The target is uncharacterized protein C338.12 from Schizosaccharomyces pombe.

Target sequence: MSQKSYIVQLKDSVDPASMDKIKSDLEASGAKIGHTYDTVFKGFSVSLPENAVDALSAHPEIQHFEPDQEMHTMKKD

Starting antibody Fv (heavy chain H:, light chain L:, each numbered sequentially): VH: QVQLVQSGAEVKKPGASVKVSCKAFGYTFALAFLHWVRQAPGQGLEWVGWILSLFDLTRYAQKFQGRVTMTRDTSISTAYMELSRLRSDDTAVYYCARTRKIHHSFDPSWGQGTMVTVSS VL: DIQMTQSPSSVSASVGDRVTIACQASQYIGSYLNWYQQRPGKAPQLLIYAADNLESGVPSRFSGSGSGTDFTLTINSLQPEDFATYYCQQSNYEPTTFGGGTKLEIK

Backbone model:
């Protein structure tokens, strides 16, 4: 199975310790954490070995997530 | 193929604890829900709870809340169920079974079952 | 919790017979109803998922029907290996709950 990437948004109420635990649990399970966001909203990008939609949907602190699609965004816009 | 292999039978006295293991093969352990279901001798099936290894996230049936703890070791693809303050009506075969989605049936391949006998 | 009422609790039938087992949920569960066969001394085995979908490898003499609250498992042309106990299970609501079982005895 190929790697699948996601952008994960956590609830605004999540504290740094809880965010760190979520990321640590993901890494212990073989995930690779990319960017972490903690200014406008709280979240991170993550890569997992296969489809994780159902597993990600189960966590009470995850407010929203999307597949991290290959973007055709022009950086020079 | 998916396979779940459980630890061997246990005999316990009332008031003791038991810890049953379920080792998983053939799927990404972290991404599936591993459930525990028990069956008292001559009786039907009763759901105990589940663990999702990815987040160390657990849900327990109300009647077991406070007596059951489900854990896992992702590095060896193994889930554990510990039941404390045992009493005679906890005598049952304990099965592990997998779902990929909460609302779905259990996979065809259940664990073989672990007989836990509680007697004085 | 959703109560699952299964009937009959036991049935005796002959090889070749058609057997029907009913399962009723105490509230609406859509089509999230699954059927299992359990042979003596063995773990349950999935037969039917989502009310009427036959699991891979299960003989076509097994079929499921129903939606909402009333569901049926049918075994056409009963075979000796079908001696077992059958359970329904709703998977729409937590806690997932099972019917009380139907013991099928072959004459």

All structures and changes in binding described here come from computation, not from experiment.

Q: Round 1 makes H:L52M and H:L54N in CDR-H2. What happens?

A: The pair is predicted to diminish binding sharply. H:Leu52 originally rests against the target's Ala55 and H:Leu54 against its Leu26, whereas the mutant cannot be placed reliably. Polar asparagine may suit this nonpolar patch poorly, though methionine could share the blame. The starting design remains the running best.

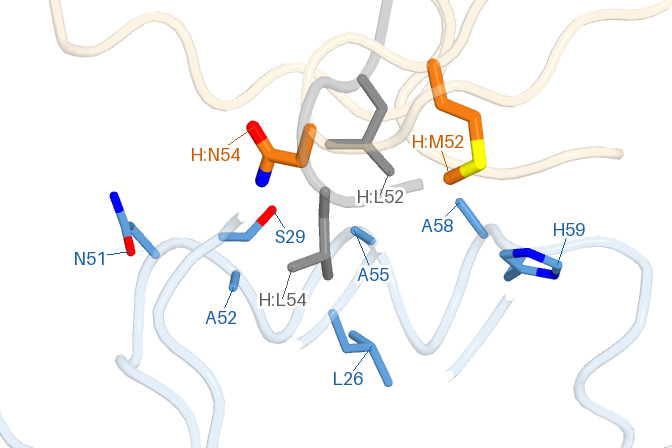
H:L52M and H:L54N are shown with target Leu26 and Ala55, with old side chains gray, new ones orange and target residues blue. Dashes in these pictures mark polar contacts in a single prediction; the text follows the consensus of the predictions, so the two can differ.

Q: What about H:F55K with H:L57Y, further along the same loop?

A: The calculation strongly disfavors them, and neither is kept. H:Phe55 lies against target Leu26, Leu56 and His59, and H:Leu57 against Ala58 and Pro60. No dependable binding mode emerges afterward. A charged lysine is probably a poor substitute for a ring among leucines, and tyrosine may add trouble of its own.

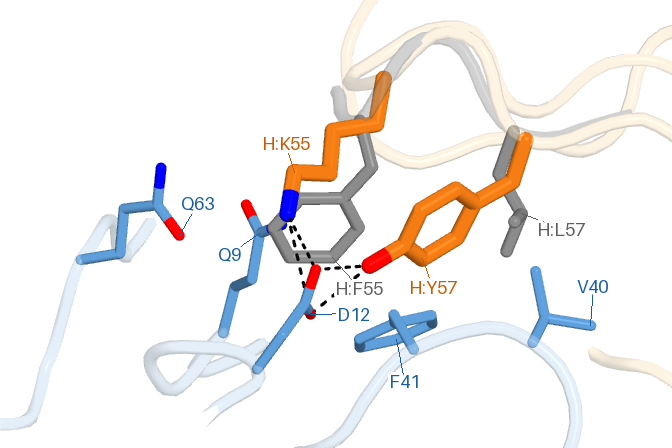
H:F55K and H:L57Y appear with target Val40, Phe41 and Gln63, the earlier binder overlaid on the new pose.

Q: How do two alanines, H:F55A in CDR-H2 and H:K101A in CDR-H3, fare?

A: By the model, this design is far less likely to bind, so it is dropped. It removes both the ring that meets the target's leucines and the lysine side chain beside its Asp54, leaving the antibody's placement uncertain. Lost contact surface is a plausible cause.

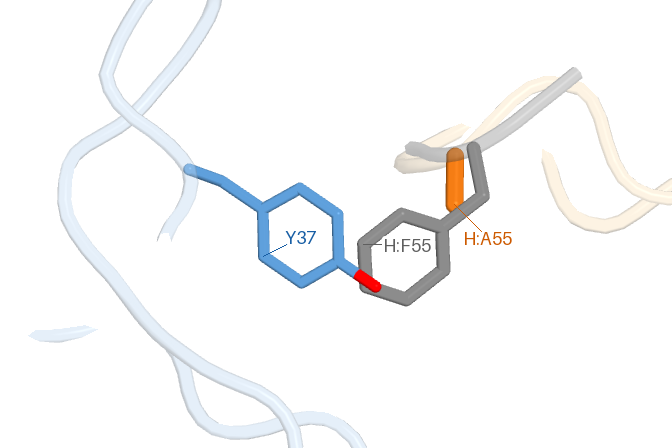
H:F55A is drawn with target Tyr37, the earlier binder overlaid on the new pose.

Q: Round 4 pairs H:L31Y in CDR-H1 with H:L57I in CDR-H2. What follows?

A: Together they are predicted to boost binding, and both enter the running best. Where H:Leu31 touches target Glu50 and Ala52, tyrosine lies against Ser29, Pro49 and Ala52 and hydrogen bonds to Ser29's side chain and backbone. H:Ile57 trades target Ala58 and Pro60 for His59. Elsewhere, H:Phe33 gains target Ala55 and H:Phe55 gains Asp25, while H:Thr28 loses its hydrogen bond and packing with Glu50. Tyrosine's combination of ring and hydroxyl may explain the gain, but neither mutation is tested alone.

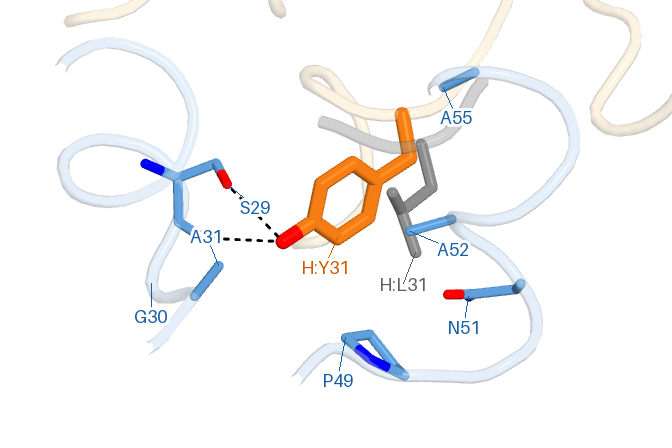
H:L31Y is shown with target Ser29, Pro49 and Ala52.

Q: What comes of H:F33R in CDR-H1 with H:W50V in CDR-H2?

A: Predicted binding falls steeply, and the running best stands. H:Phe33 covers target Asp54, Ala55 and Ala58, while H:Trp50 makes no lasting target contact. The mutant has no trustworthy modelled arrangement. Arginine might seem a partner for the aspartate, but the alanines probably prefer a ring, and the tryptophan may support the antibody's own loops.

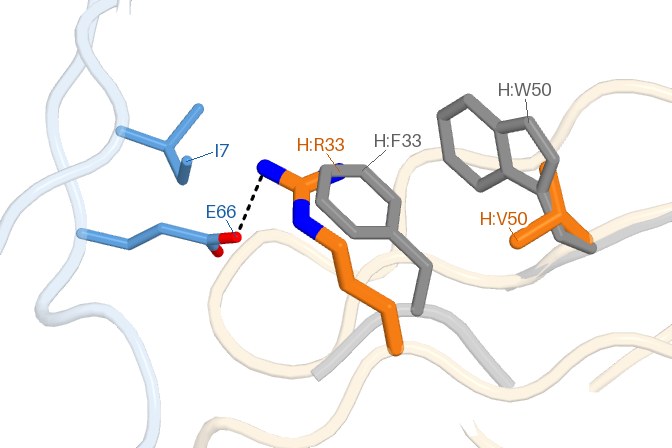
H:F33R and H:W50V appear with target Ile7 and Glu66, the earlier binder overlaid on the new pose.

Q: In CDR-H3, what do H:R100N and H:K101S do?

A: They leave predicted binding about unchanged and are not adopted. H:Arg100 only grazes target Asp54, and asparagine finds no steady partner. H:Ser101 keeps lysine's contact with Asp54 and adds a hydrogen bond to it. H:Ile57 picks up target Ala58, but H:Tyr31 loses its bond to the Ser29 backbone, so gains and losses may cancel.

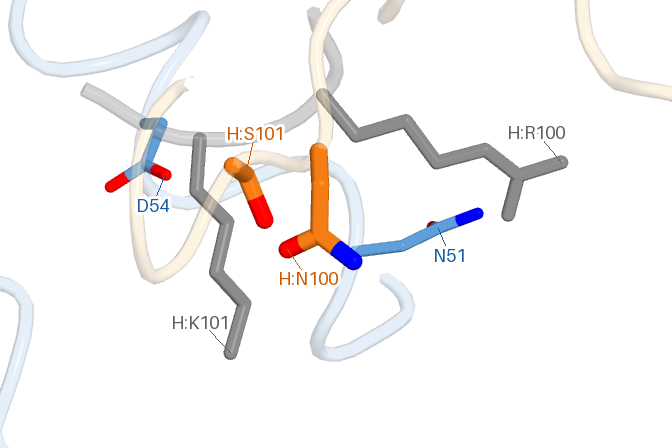
H:R100N and H:K101S are shown with target Asn51 and Asp54.

Q: Round 7 tries H:A30F in CDR-H1 and H:I102R in CDR-H3. How does it go?

A: The calculation favors this pair, and both are carried forward. H:Ala30 hardly reaches target Ser29, whereas phenylalanine settles against Ala28 and Ser29. Position H:102 stays peripheral, brushing target Asp54 before and Ala58 after. The ring's added packing could be responsible, as could arginine's positive charge near an acidic surface.

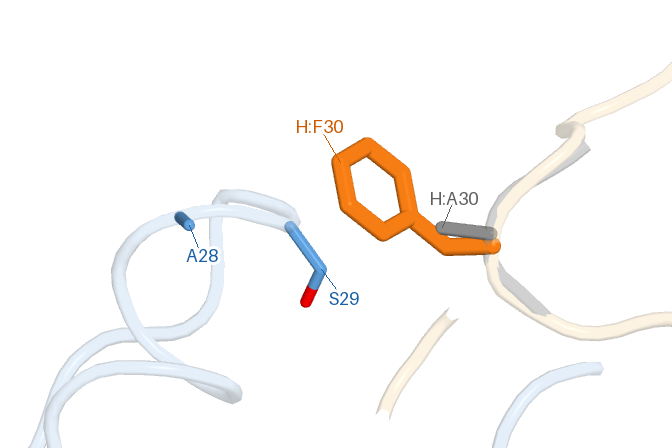
H:A30F is drawn with target Ala28 and Ser29.

Q: What if CDR-H1 takes H:F30L and H:Y31F?

A: The result is less likely to bind, by the model, and is set aside. H:Leu30 keeps target Ser29 but misses Ala28. H:Phe31 retains most of tyrosine's packing but, lacking the hydroxyl, forms no hydrogen bonds to target Ser29. It also loses target Ala55, as do H:Phe33 and H:Leu54. Both the missing bonds and the thinner packing may matter.

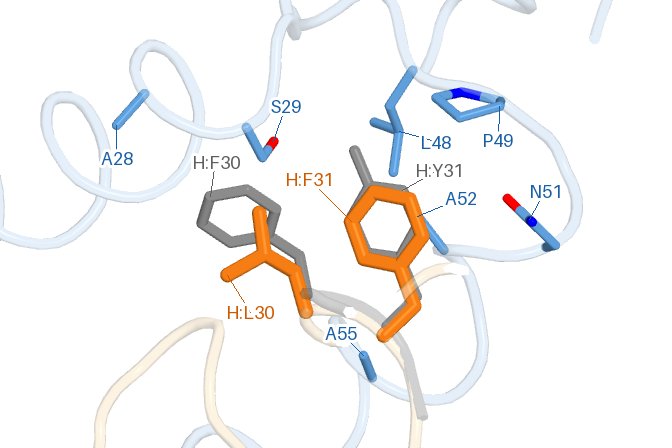
H:F30L and H:Y31F are shown with target Ala28, Ser29 and Pro49.

Q: And H:F30N in CDR-H1 with H:L54S in CDR-H2?

A: These are heavily disfavored by the calculation and are discarded. H:Asn30 gives up target Ala28 and hydrogen bonds to the Ser29 backbone. H:Ser54 leaves target Leu26 and Ala55 to bond with Ser29 too. H:Tyr31 loses its own bonds to that serine while gaining target Leu26 and Leu48, and contact with Ala55 passes from H:Phe33 to H:Phe55. The new hydrogen bonds seem merely to replace existing ones, at the price of nonpolar packing.

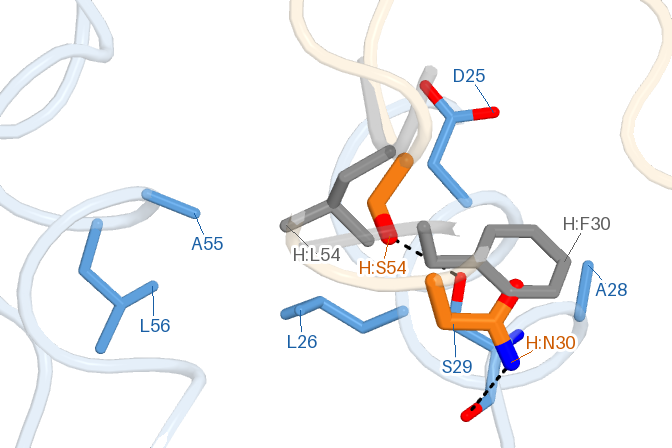
H:F30N and H:L54S appear with target Leu26, Ala28, Ser29 and Ala55.

Q: Round 10 introduces two valines, H:Y31V and H:F55V. With what effect?

A: They are predicted to diminish binding greatly, so both rings stay. In the running best, H:Tyr31 bonds to target Ser29, and H:Phe55 spans Asp25, Leu26, Leu56 and His59. With valines, the model finds no convincing fit. These short, branched side chains probably lack the necessary reach, and they offer no hydroxyl.

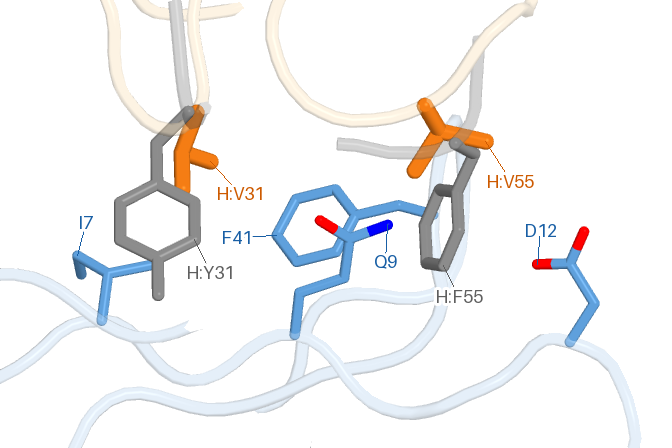
H:Y31V and H:F55V are drawn with target Ile7, Gln9 and Phe41, the earlier binder overlaid on the new pose.

Q: How does H:Y31L combine with H:I57Y?

A: Binding becomes much less likely by the model, and the running best holds. H:Tyr31's bonds to target Ser29 and H:Ile57's contact with His59 give way to an unreliable pose. The starting design tolerates H:Leu31, and H:Tyr57 also features in round 2, so suspicion falls partly on that bulky tyrosine, without proof.

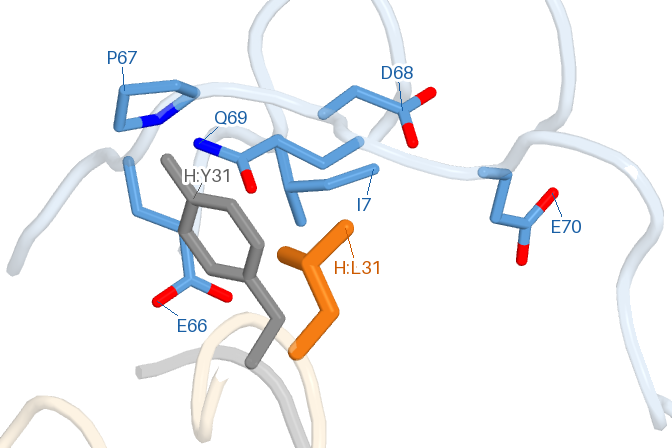
H:Y31L appears with target Ile7 and Glu66 through Glu70, the earlier binder overlaid on the new pose.

Q: What is the outcome of H:F30H with H:Y31F?

A: The calculation disfavors the pair, and it is not retained. The smaller, more polar H:His30 touches target Ser29 but no longer Ala28. H:Phe31 again lacks the bonds to target Ser29, and it exchanges Asn51 and Ala55 for Leu48. H:Leu54 also loses target Ala55. The echo of round 8 suggests that the hydroxyl matters, although both rounds also remove H:Phe30.

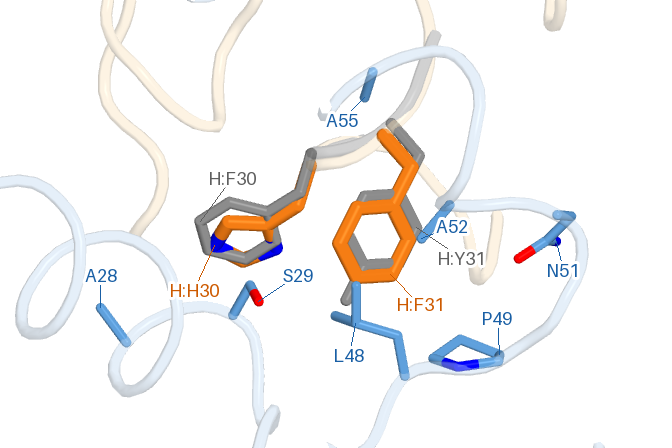
H:F30H and H:Y31F are shown with target Ala28, Ser29, Leu48 and Pro49.

Q: Where do H:T28H in CDR-H1 and H:L52F in CDR-H2 lead?

A: They bring a large predicted drop in binding and are left behind. H:Thr28 only skims target Asn51, and H:Leu52 sits against Ala55. The mutant's position is too uncertain to assign contacts. Phenylalanine may crowd the target's helix, but methionine at H:52 also accompanies a large drop, so leucine's shape may matter as much as its size.

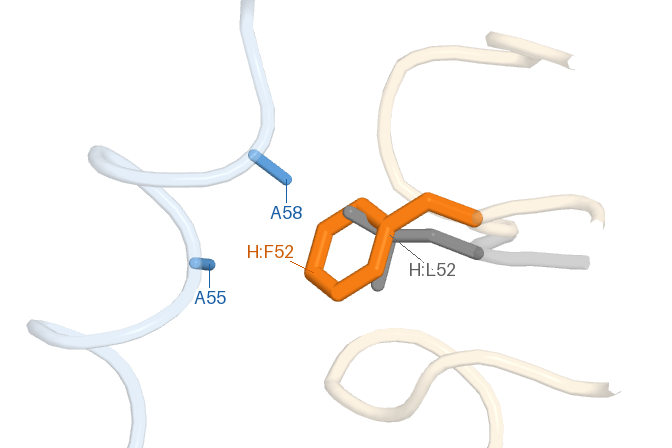
H:L52F is drawn with target Ala55 and Ala58.

Q: Round 14 makes H:T28N in CDR-H1 and H:R100L in CDR-H3. What does the model say?

A: The mutations are predicted to boost binding, and both join the running best. H:Asn28 replaces a faint touch on target Asn51 with a hydrogen bond to the Ser29 backbone. H:Leu100 grazes target Asp54, as arginine does, and also Asn51. Meanwhile, H:Tyr31 loses target Asn51 and Ala55, and H:Ile57 loses His59. The new bond may help because it adds to the tyrosine's bonds, but the contacts do not reveal what leucine contributes.

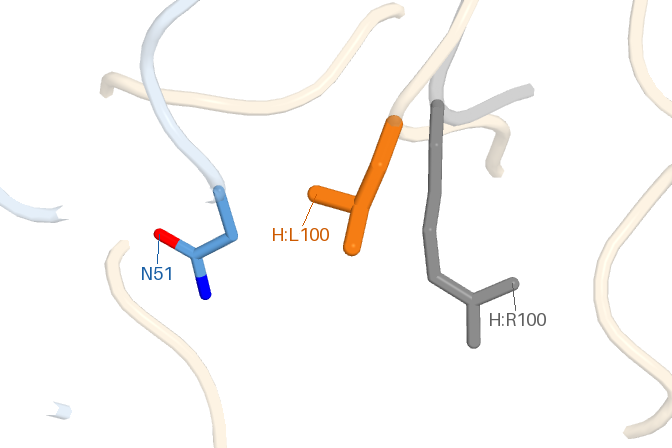
H:R100L is shown with target Asn51.

The overall best design carries H:T28N, H:A30F, H:L31Y, H:L57I, H:R100L and H:I102R. By the model, it is far more likely to bind than the starting design, and its interface is predicted with confidence.

Final sequence: VH: QVQLVQSGAEVKKPGASVKVSCKAFGYNFFYAFLHWVRQAPGQGLEWVGWILSLFDITRYAQKFQGRVTMTRDTSISTAYMELSRLRSDDTAVYYCARTLKRHHSFDPSWGQGTMVTVSS VL: DIQMTQSPSSVSASVGDRVTIACQASQYIGSYLNWYQQRPGKAPQLLIYAADNLESGVPSRFSGSGSGTDFTLTINSLQPEDFATYYCQQSNYEPTTFGGGTKLEIK

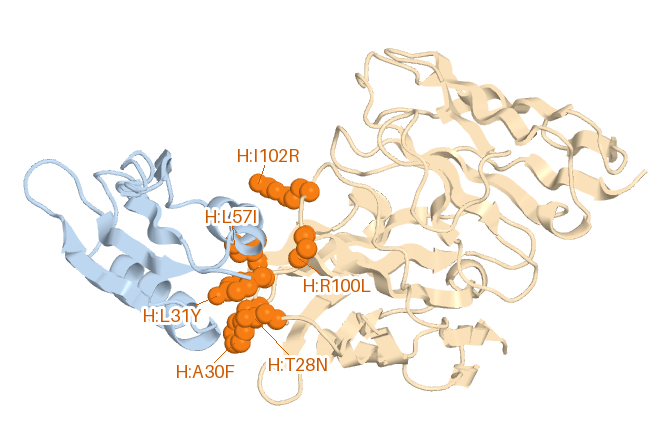
The whole final complex is shown with the target pale blue, the binder pale orange and side chains that differ from the start as orange spheres.

Against this target, the predictions favor a largely nonpolar heavy-chain surface with hydrogen bonds focused on the target's Ser29. In CDR-H1, that means an amide at H:28 and a tyrosine at H:31 to bond with the serine, a phenyl ring at H:30 over target Ala28, and another at H:33 across Asp54, Ala55 and Ala58. In CDR-H2, leucines at H:52 and H:54 cover target Ala55 and Leu26, while H:Phe55 reaches Ile22, Asp25, Leu26, Leu56 and His59. CDR-H3 appears more tolerant, meeting target Asp54 through H:Lys101 and a hydrogen bond from the backbone of H:Arg102.

The predictions disfavor designs that shrink the contacting rings or replace them with charges, remove the H:Tyr31 hydroxyl, make H:54 polar, or put aromatic bulk at H:52 or H:57. Because the mutations all come in pairs, each preference at a single position remains an inference.